# An antibody Fv against a Mesorhizobium DUF982 protein

The binder covers a largely helical surface on a DUF982 domain-containing protein from Mesorhizobium. Acidic side chains and arginines lie beside a hydrophobic patch, with loops at the edges.

Target sequence: MVLSNILYPEDLAILVAALDDYCRIFHIQMESDERLEAARCALIWFENGCRDPAALSERLAARRKQSPEPASTCVAGFDD

Starting Fv: VH: EVQLQQSGAELVKAGASVKLSCPASGLTSTLDFSHWVKQRPEQGLEWIGRIYPKTGSTKFDPKFQGKATITADTSSNTAYLQLSSLTSEDTAVYYCARQLIGPMEYWGQGTTLTVSS VL: DIQMTQSSSSFSVSLGDRVTITCKATEDIDLLLAWYQQKPGSAPRLLISGASKLQTGVPSRFSGSGSGKDYTLSITSLQTEDVATYYCQQYFSYTRTFGGGTKLEIK

Structure prediction before any mutation:
């Protein structure tokens, strides 16, 4: 049996720490599509050897910078 | 078994609108995304956009802003694509797909839309 | 907007060949690349996610590699059922984009 992508508790803690830091900095809601997408990206990078929470959070931020959001019909709070 | 059973072929006059549906069965999670992809005859794949049904949040390719609307009904596990102001350029096969943990793991059979003058 | 280029639109191939299909992004997409197979009259099928992760049920003769902007799909010992069009797709950006496709044709 290949337990591909089995997350041990310490691995999950690394991913959660990276996500929580990223989401706090950019004011991303816990139940949002953006957090879910970020989690899936971080998992891919983790599986490919990026195991440091700060490094994962930095890659999430870089991805966000290269993927500008279309403006919503309502202006979101800039300092939320 | 996951199945995406797209609505049947459509023949519609230019200038009209159409709404395509993609009910899914065999998916138990509400944490997936529904995507729509266009393929013109003998052409490649074009991503239209996607919806996160839990919140209704959408993202679109800029080329489809104002052309396409994506909605979902979580109670029926169905995603919808509406296309407005149809032209001959909208004649294509339209696929729905579901994203779970990767990019797009499950695909519908496609709906053929023909726009007549 | 991240554009994806597959340099060859088609290859003439023989059964048993090793085939390599390339895909280039205009920006670093950091392994967030998928490969799809599409046979005539059918929907695309996901083969590979995360540049190199083979999906369940995909034969082991398929493999993916690459990093940054440059990615490849390899098929060893080509079979008749592998004759199809292959698309890469980046999902680094919220706006997904597909490559133009590479069609394999039997000589």
């Amino acid at each position: 049996m290949v337990l591909s992508n089995i997350l041990y508790p310490e691995d999950l803690a690394i991913l959660v720490a990276a996500l929580d830091d990223y989401c706090r900095i950019f004011h991303i809601q816990m139940e949002s599509d953006e957090r879910l997408e970020a989690a899936r990206c971080a998992l891919i990078w983790f599986e490919n050897g990026c195991r440091d929470p700060a490094a994962l959070s930095e890659r999430l931020a870089a991805r966000r910078k290269q993927s500008p959001e279309p403006a919503s019909t309502c202006v979101a709070g800039f300092d939320d | 078994e996951v199945q995406l059973q797209q609505s049947g072929a459509e023949l519609v006059k230019a200038g009209a609108s159409v709404k395509l549906s993609c009910p899914a069965s065999g998916l138990t999670s509400t944490l997936d995304f529904s995507h729509w992809v266009k393929q013109r005859p003998e052409q490649g794949l074009e991503w239209i956009g996607r919806i996160y049904p839990k919140t209704g949040s959408t993202k679109f390719d800029p080329k489809f802003q104002g052309k396409a609307t994506i909605t979902a009904d979580t109670s029926s596990n169905t995603a919808y694509l509406q296309l407005s102001s149809l032209t001959s350029e909208d004649t294509a096969v339209y696929y729905c797909a579901r994203q779970l943990i990767g990019p797009m793991e499950y695909w519908g059979q496609g709906t053929t839309l023909t726009v007549s003058s | 907007d991240i554009q994806m280029t597959q340099s060859s639109s088609s290859f003439s191939v023989s059964l048993g060949d090793r085939v390599t299909i390339t895909c280039k992004a205009t920006e670093d997409i950091d392994l967030l690349l998928a490969w799809y197979q599409q046979k005539p009259g059918s929907a695309p099928r996901l083969l590979i996610s995360g540049a190199s992760k083979l999906q369940t049920g995909v034969p082991s003769r398929f493999s993916g590699s690459g990093s940054g902007k440059d990615y490849t799909l390899s098929i060893t010992s080509l079979q008749t059922e592998d004759v199809a069009t292959y698309y890469c797709q980046q999902y680094f950006s919220y706006t997904r984009t597909f490559g133009g496709g590479t069609k394999l044709e039997i000589k």

Binding has not been measured, so every structure and outcome here is a computed prediction. Binder residues are marked HC (heavy chain) or LC (light chain), and unmarked residues belong to the target. Numbering is sequential along each chain. Each round mutates the current lead, the best design so far.

## The heavy-chain loops and neighboring light-chain sites

Q: In round 1, what comes of combining HC L31D, HC Y52F, HC E105D and LC Y91R?

A: The variant ranks far lower and is dropped. In the starting design, the HC L31 backbone hydrogen-bonds to R40, HC Y52 lies against S32, D33 and L36, and LC Y91 meets I44, while HC E105 has no lasting contact. The variant cannot be placed reliably, and this round cannot single out a cause.

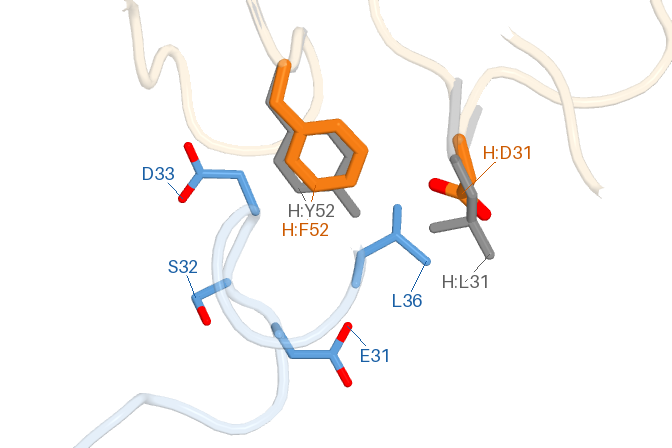
HC Y52F and HC L31D overlaid on the earlier pose near E31, S32, D33 and L36, with old side chains gray, new ones orange and target residues blue. Dashes in these pictures mark polar contacts in a single prediction; some don't hold up in repeat predictions, and the text doesn't count them.

Q: How does HC Q99K, in CDR-H3, fare in round 2?

A: Predicted affinity falls sharply, so glutamine stays. HC Q99 hydrogen-bonds to E37, whereas the lysine variant has no dependable binding mode. Lysine might seem a natural partner for E37, but nearby R40 may repel it.

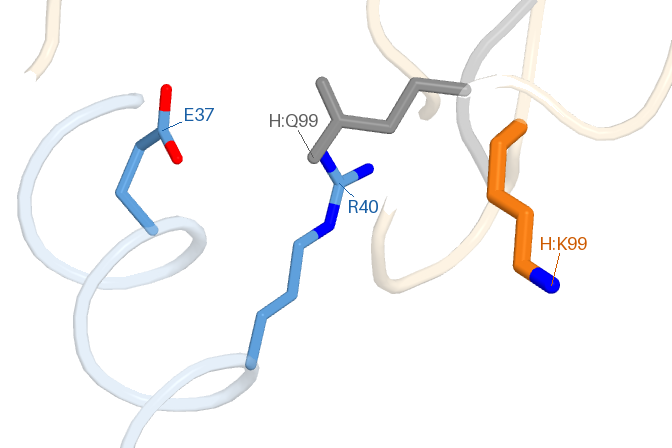
HC Q99K beside E37 and R40.

Q: What do HC Y52F and HC I101L do in round 3?

A: They are predicted to boost binding, and the variant becomes the current lead. Without the hydroxyl, HC F52 in CDR-H2 keeps D33 and L36 but loses S32. HC L101 only grazes R40, as isoleucine does. Elsewhere, LC K53 gains a salt bridge to E47 and LC Y91 eases off I44. The bridge may help, but neither mutation can be credited alone.

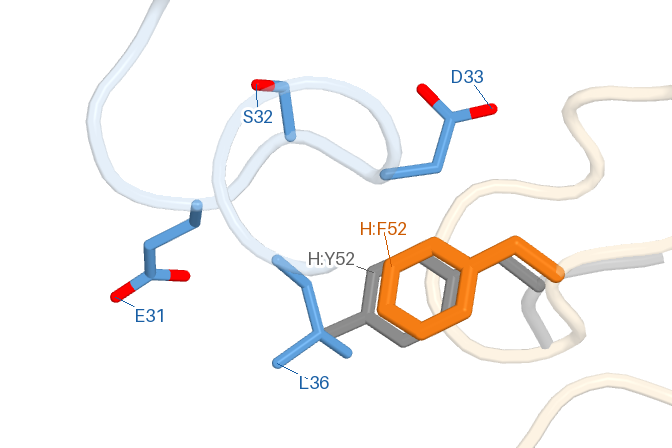
HC Y52F with E31, S32, D33 and L36.

Q: Round 4 tries LC S52T in CDR-L2. What follows?

A: The ranking hardly moves, and serine is retained. Both residues merely brush N48, so the added methyl group probably has little to act on.

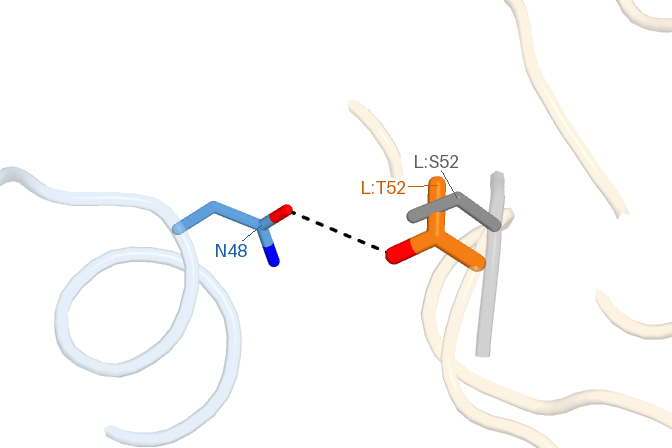
LC S52T near N48.

Q: Where do HC F33L and LC S93T leave the design in round 5?

A: Predicted affinity is about level, and neither is kept. HC F33 in CDR-H1 rests against D33, L36, E37 and R40, while the smaller leucine only skims the last three. LC T93 reaches Q66 and S67, where serine has no steady contact. The loss and gain may cancel.

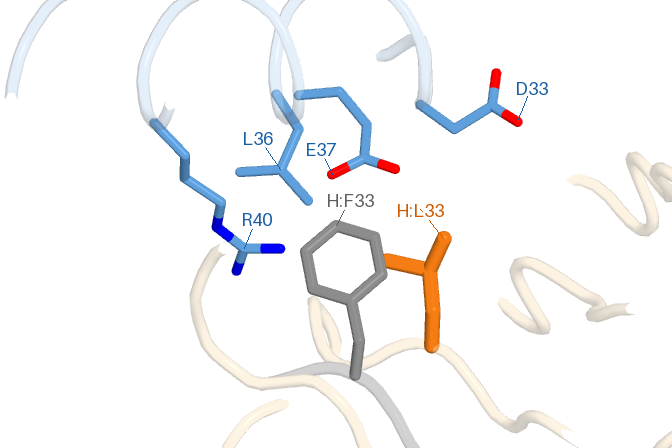
HC F33L facing D33, L36, E37 and R40.

## The light chain around W45 and R63

Q: Round 6 combines HC K59S, LC L32F, LC F92D and LC Y94R. What happens?

A: The set is predicted to destabilize the complex severely and is discarded. In the current lead, LC L32 covers C41, I44 and W45, and LC F92 lies along R63 and Q66. LC Y94 hydrogen-bonds to E34 and touches E37 and S67, while HC K59 just reaches E69. No trustworthy arrangement emerges for the variant, perhaps because several packing residues change at once.

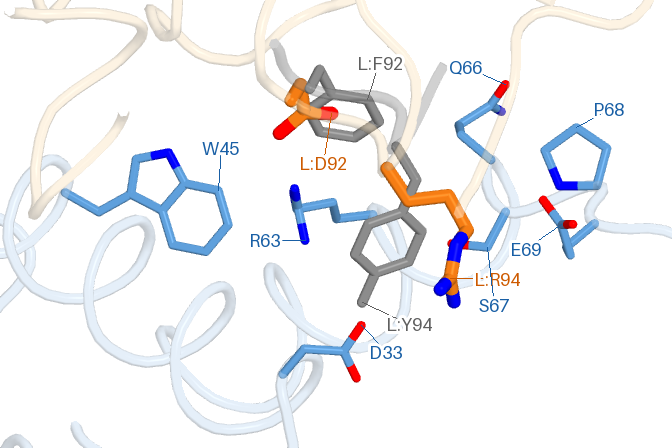
LC Y94R and LC F92D overlaid on the earlier pose near W45, R63, Q66 and S67.

Q: What does LC Y91R do alone in round 7?

A: It ranks far lower, so tyrosine remains. This CDR-L3 ring makes only glancing contact with I44 and R63, yet arginine leaves the Fv's placement uncertain. A positive charge near R63 is a plausible cause, and this mutation could be enough to explain round 1.

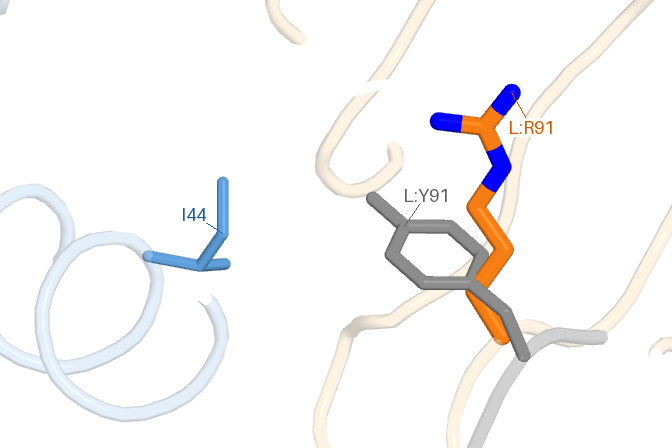
LC Y91R overlaid on the earlier pose beside I44.

Q: How do LC L32F and LC F92Y compare with the current lead in round 8?

A: They are predicted to diminish binding and are left behind. LC F32 still covers C41, I44 and W45. LC Y92 keeps the old contacts with R63 and Q66 and adds a hydrogen bond to the R63 backbone. LC D30 also gains a hydrogen bond to W45, though HC F33 loses R40. These contacts do not readily explain the drop.

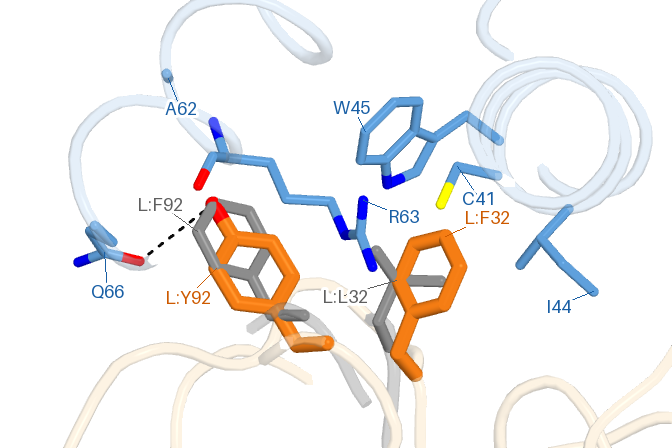
LC F92Y and LC L32F among C41, I44, W45, R63 and Q66.

Q: What is the effect of LC L32W in round 9?

A: Predicted affinity falls steeply, and the current lead stands. Leucine in CDR-L1 fits against C41, I44 and W45, but tryptophan yields no reliable complex. Its double ring is probably too bulky for the site.

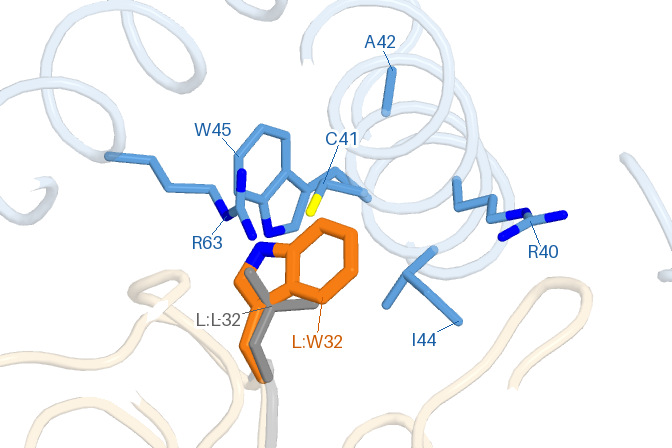
LC L32W overlaid on the earlier pose at C41, I44 and W45.

Q: Round 10 brings LC Y94D to CDR-L3. How does it rank?

A: It ranks much lower and is rejected. Tyrosine hydrogen-bonds to E34 and leans on E37 and S67, whereas the variant's contacts cannot be assigned. Aspartate removes the ring and may be repelled by those glutamates.

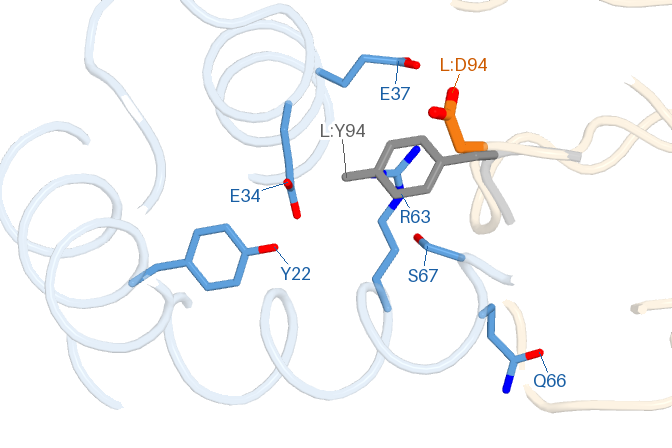
LC Y94D overlaid on the earlier pose near E34, E37, R63 and S67.

Q: What about LC L32D in round 11?

A: It is predicted to diminish binding greatly, so leucine stays. No convincing fit replaces the packing against C41, I44 and W45. Burying a charge against this nonpolar patch is likely to be costly.

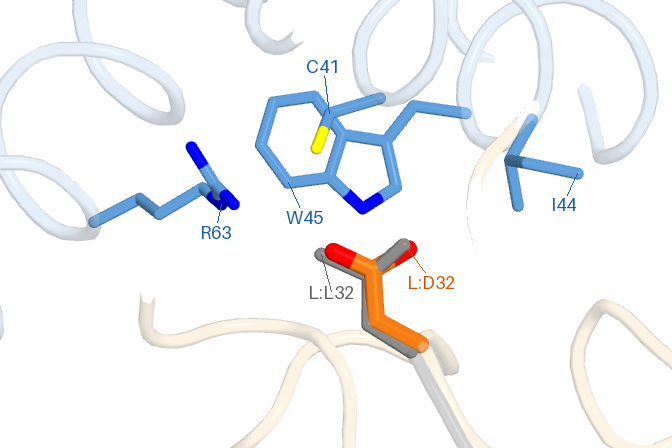
LC L32D overlaid on the earlier pose with C41, I44, W45 and R63.

Q: How does the complex respond to LC T95P in round 12?

A: Proline is predicted to destabilize it and is not adopted. Neither residue holds a contact with the target, but LC Y94 gains a hydrogen bond to E37 and HC F33 slips off R40. Proline restricts the backbone, so it may act indirectly by reshaping CDR-L3.

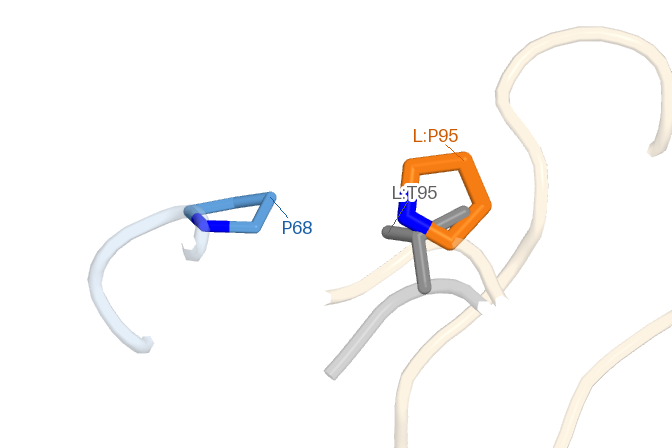
LC T95P near P68.

## The helix face from D33 to R40

Q: What does HC Q99E do in round 13?

A: Predicted affinity rises, making this the current lead. Glutamine's hydrogen bond to E37 gives way to a salt bridge and a backbone hydrogen bond with R40. HC F52, HC K54 and LC Y91 gain packing against S32, E31 and I44 respectively, while HC F33 loses E37. Together with round 2, this suggests that R40 governs which charge suits the position.

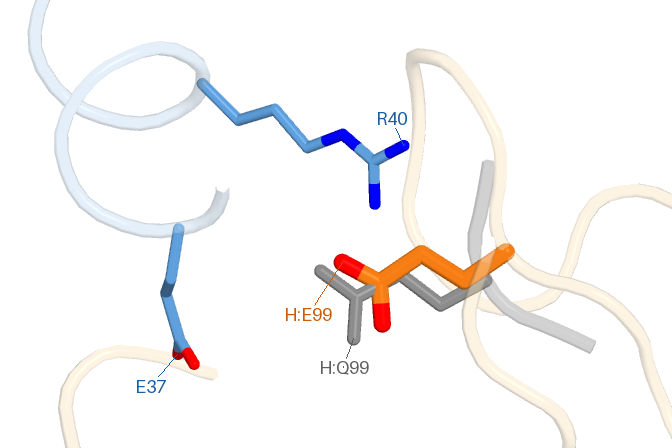
HC Q99E with E37 and R40.

Q: Round 14 joins HC F33H, HC G102L, LC L54R and LC Y91E. What results?

A: The group is predicted to stabilize the complex, and all four pass into the current lead. HC H33 keeps phenylalanine's packing against D33, L36 and R40 and adds hydrogen bonds to D33 and R40, as a polar ring can. LC E91 gives up close packing with I44, only skimming it and R63. The other mutated sites make no steady target contact before or after.

Elsewhere, LC R96 no longer sits close to the like-charged R63, and HC L31 trades its bond to R40 for packing against E31. Histidine is an appealing explanation, but its share is not isolated.

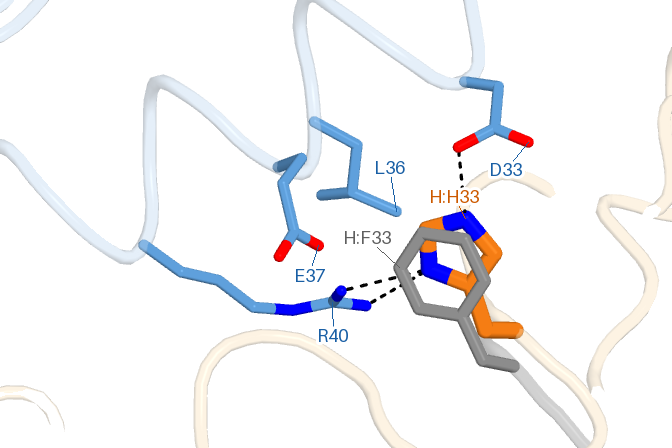
HC F33H against D33, L36, E37 and R40.

Q: How do HC H33Y and LC R96A fare in round 15?

A: The pair ranks lower and is set aside. Tyrosine hydrogen-bonds to E37 and the D33 backbone but loses histidine's hold on R40. Alanine removes the salt bridge from LC R96 to E37, along with a positive charge near R40. Packing at E31 also recedes, and either mutation could be responsible for the drop.

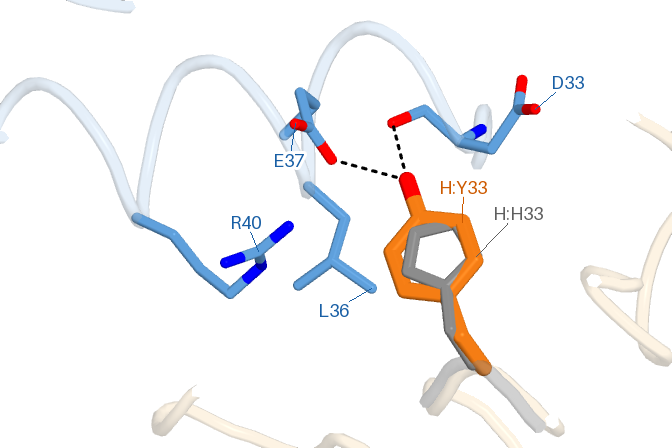
HC H33Y beside D33, L36, E37 and R40.

Q: What changes with HC L31I in round 16?

A: Predicted binding is essentially unchanged, and leucine is kept. Isoleucine retains the CDR-H1 contact with E31 and adds L36, while HC S57 loses its packing against D33. The exchange appears even.

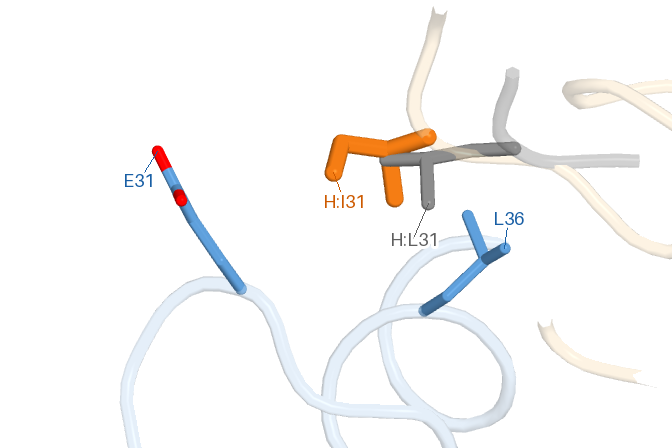
HC L31I near E31 and L36.

Q: Round 17 applies HC H33F, HC E99Q, HC L101I and LC E91Y. What is the outcome?

A: Predicted affinity falls with these starting residues restored, so the current lead holds. HC F33 lacks histidine's hydrogen bonds, and HC Q99 turns to E37, giving up the R40 salt bridge. HC I101 engages R40 where leucine meets L43, the LC Y91 backbone bonds to R63, and HC L102 gains packing. These gains apparently fail to offset the lost polar bonds and the lost packing at E31 and S32.

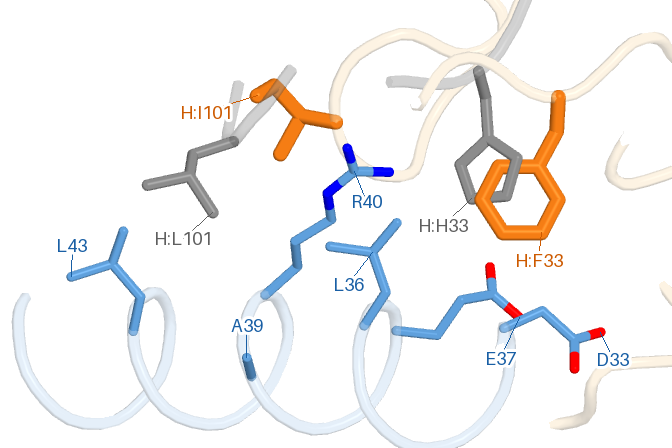
HC H33F and HC L101I with D33, L36, E37, R40 and L43.

Q: What does HC E99Q do by itself in round 18?

A: The two designs rank about equally, and glutamate stays. Glutamine keeps the packing and backbone bond with R40 and replaces the salt bridge with a hydrogen bond. In this setting, engaging R40 seems to matter more than carrying a charge, and this mutation alone does not explain round 17.

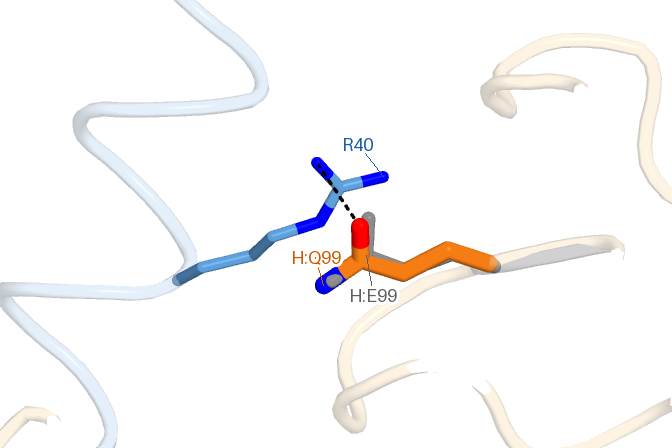
HC E99Q beside R40.

## The whole interface

The best design comes from round 14 and ranks far higher than the start. It carries HC F33H, HC Y52F, HC Q99E, HC I101L, HC G102L, LC L54R and LC Y91E.

Final Fv: VH: EVQLQQSGAELVKAGASVKLSCPASGLTSTLDHSHWVKQRPEQGLEWIGRIFPKTGSTKFDPKFQGKATITADTSSNTAYLQLSSLTSEDTAVYYCARELLLPMEYWGQGTTLTVSS VL: DIQMTQSSSSFSVSLGDRVTITCKATEDIDLLLAWYQQKPGSAPRLLISGASKRQTGVPSRFSGSGSGKDYTLSITSLQTEDVATYYCQQEFSYTRTFGGGTKLEIK

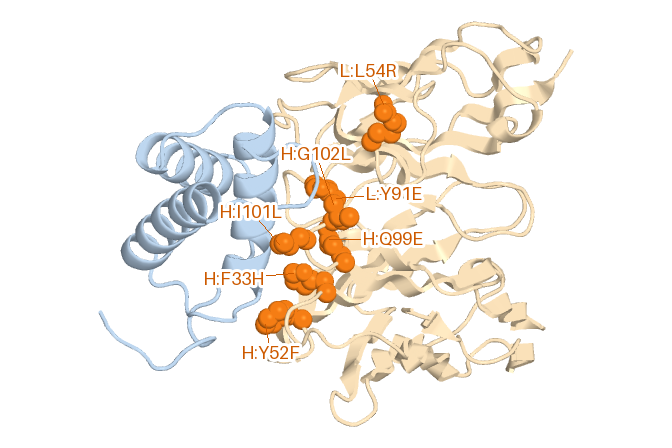
The final complex, with the target pale blue, the binder pale orange and side chains that differ from the start shown as orange spheres.

Along the charged helix face, the predictions favor polar partners for R40: glutamate or a suitably placed glutamine at HC 99, and probably histidine at HC 33, although that site is never mutated alone. Basic residues meet the target's acids, pairing HC R50 with D33 and E37, HC K54 with E31, HC K59 with E69, LC K53 with E47 and LC R96 with E37. Most of these pairings are not tested directly.

On the hydrophobic patch, the predictions favor a medium-sized nonpolar residue, leucine, at LC 32, beside the bonds from LC D30 to W45 and R59. Aromatic rings at HC 52, LC 92 and LC 94 supply further packing. The predictions disfavor lysine at HC 99, arginine at LC 91, aspartate at LC 94, proline at LC 95, and tryptophan or aspartate at LC 32. Overall, they favor side chains that suit the local charge and space, since added contacts alone do not ensure a higher rank.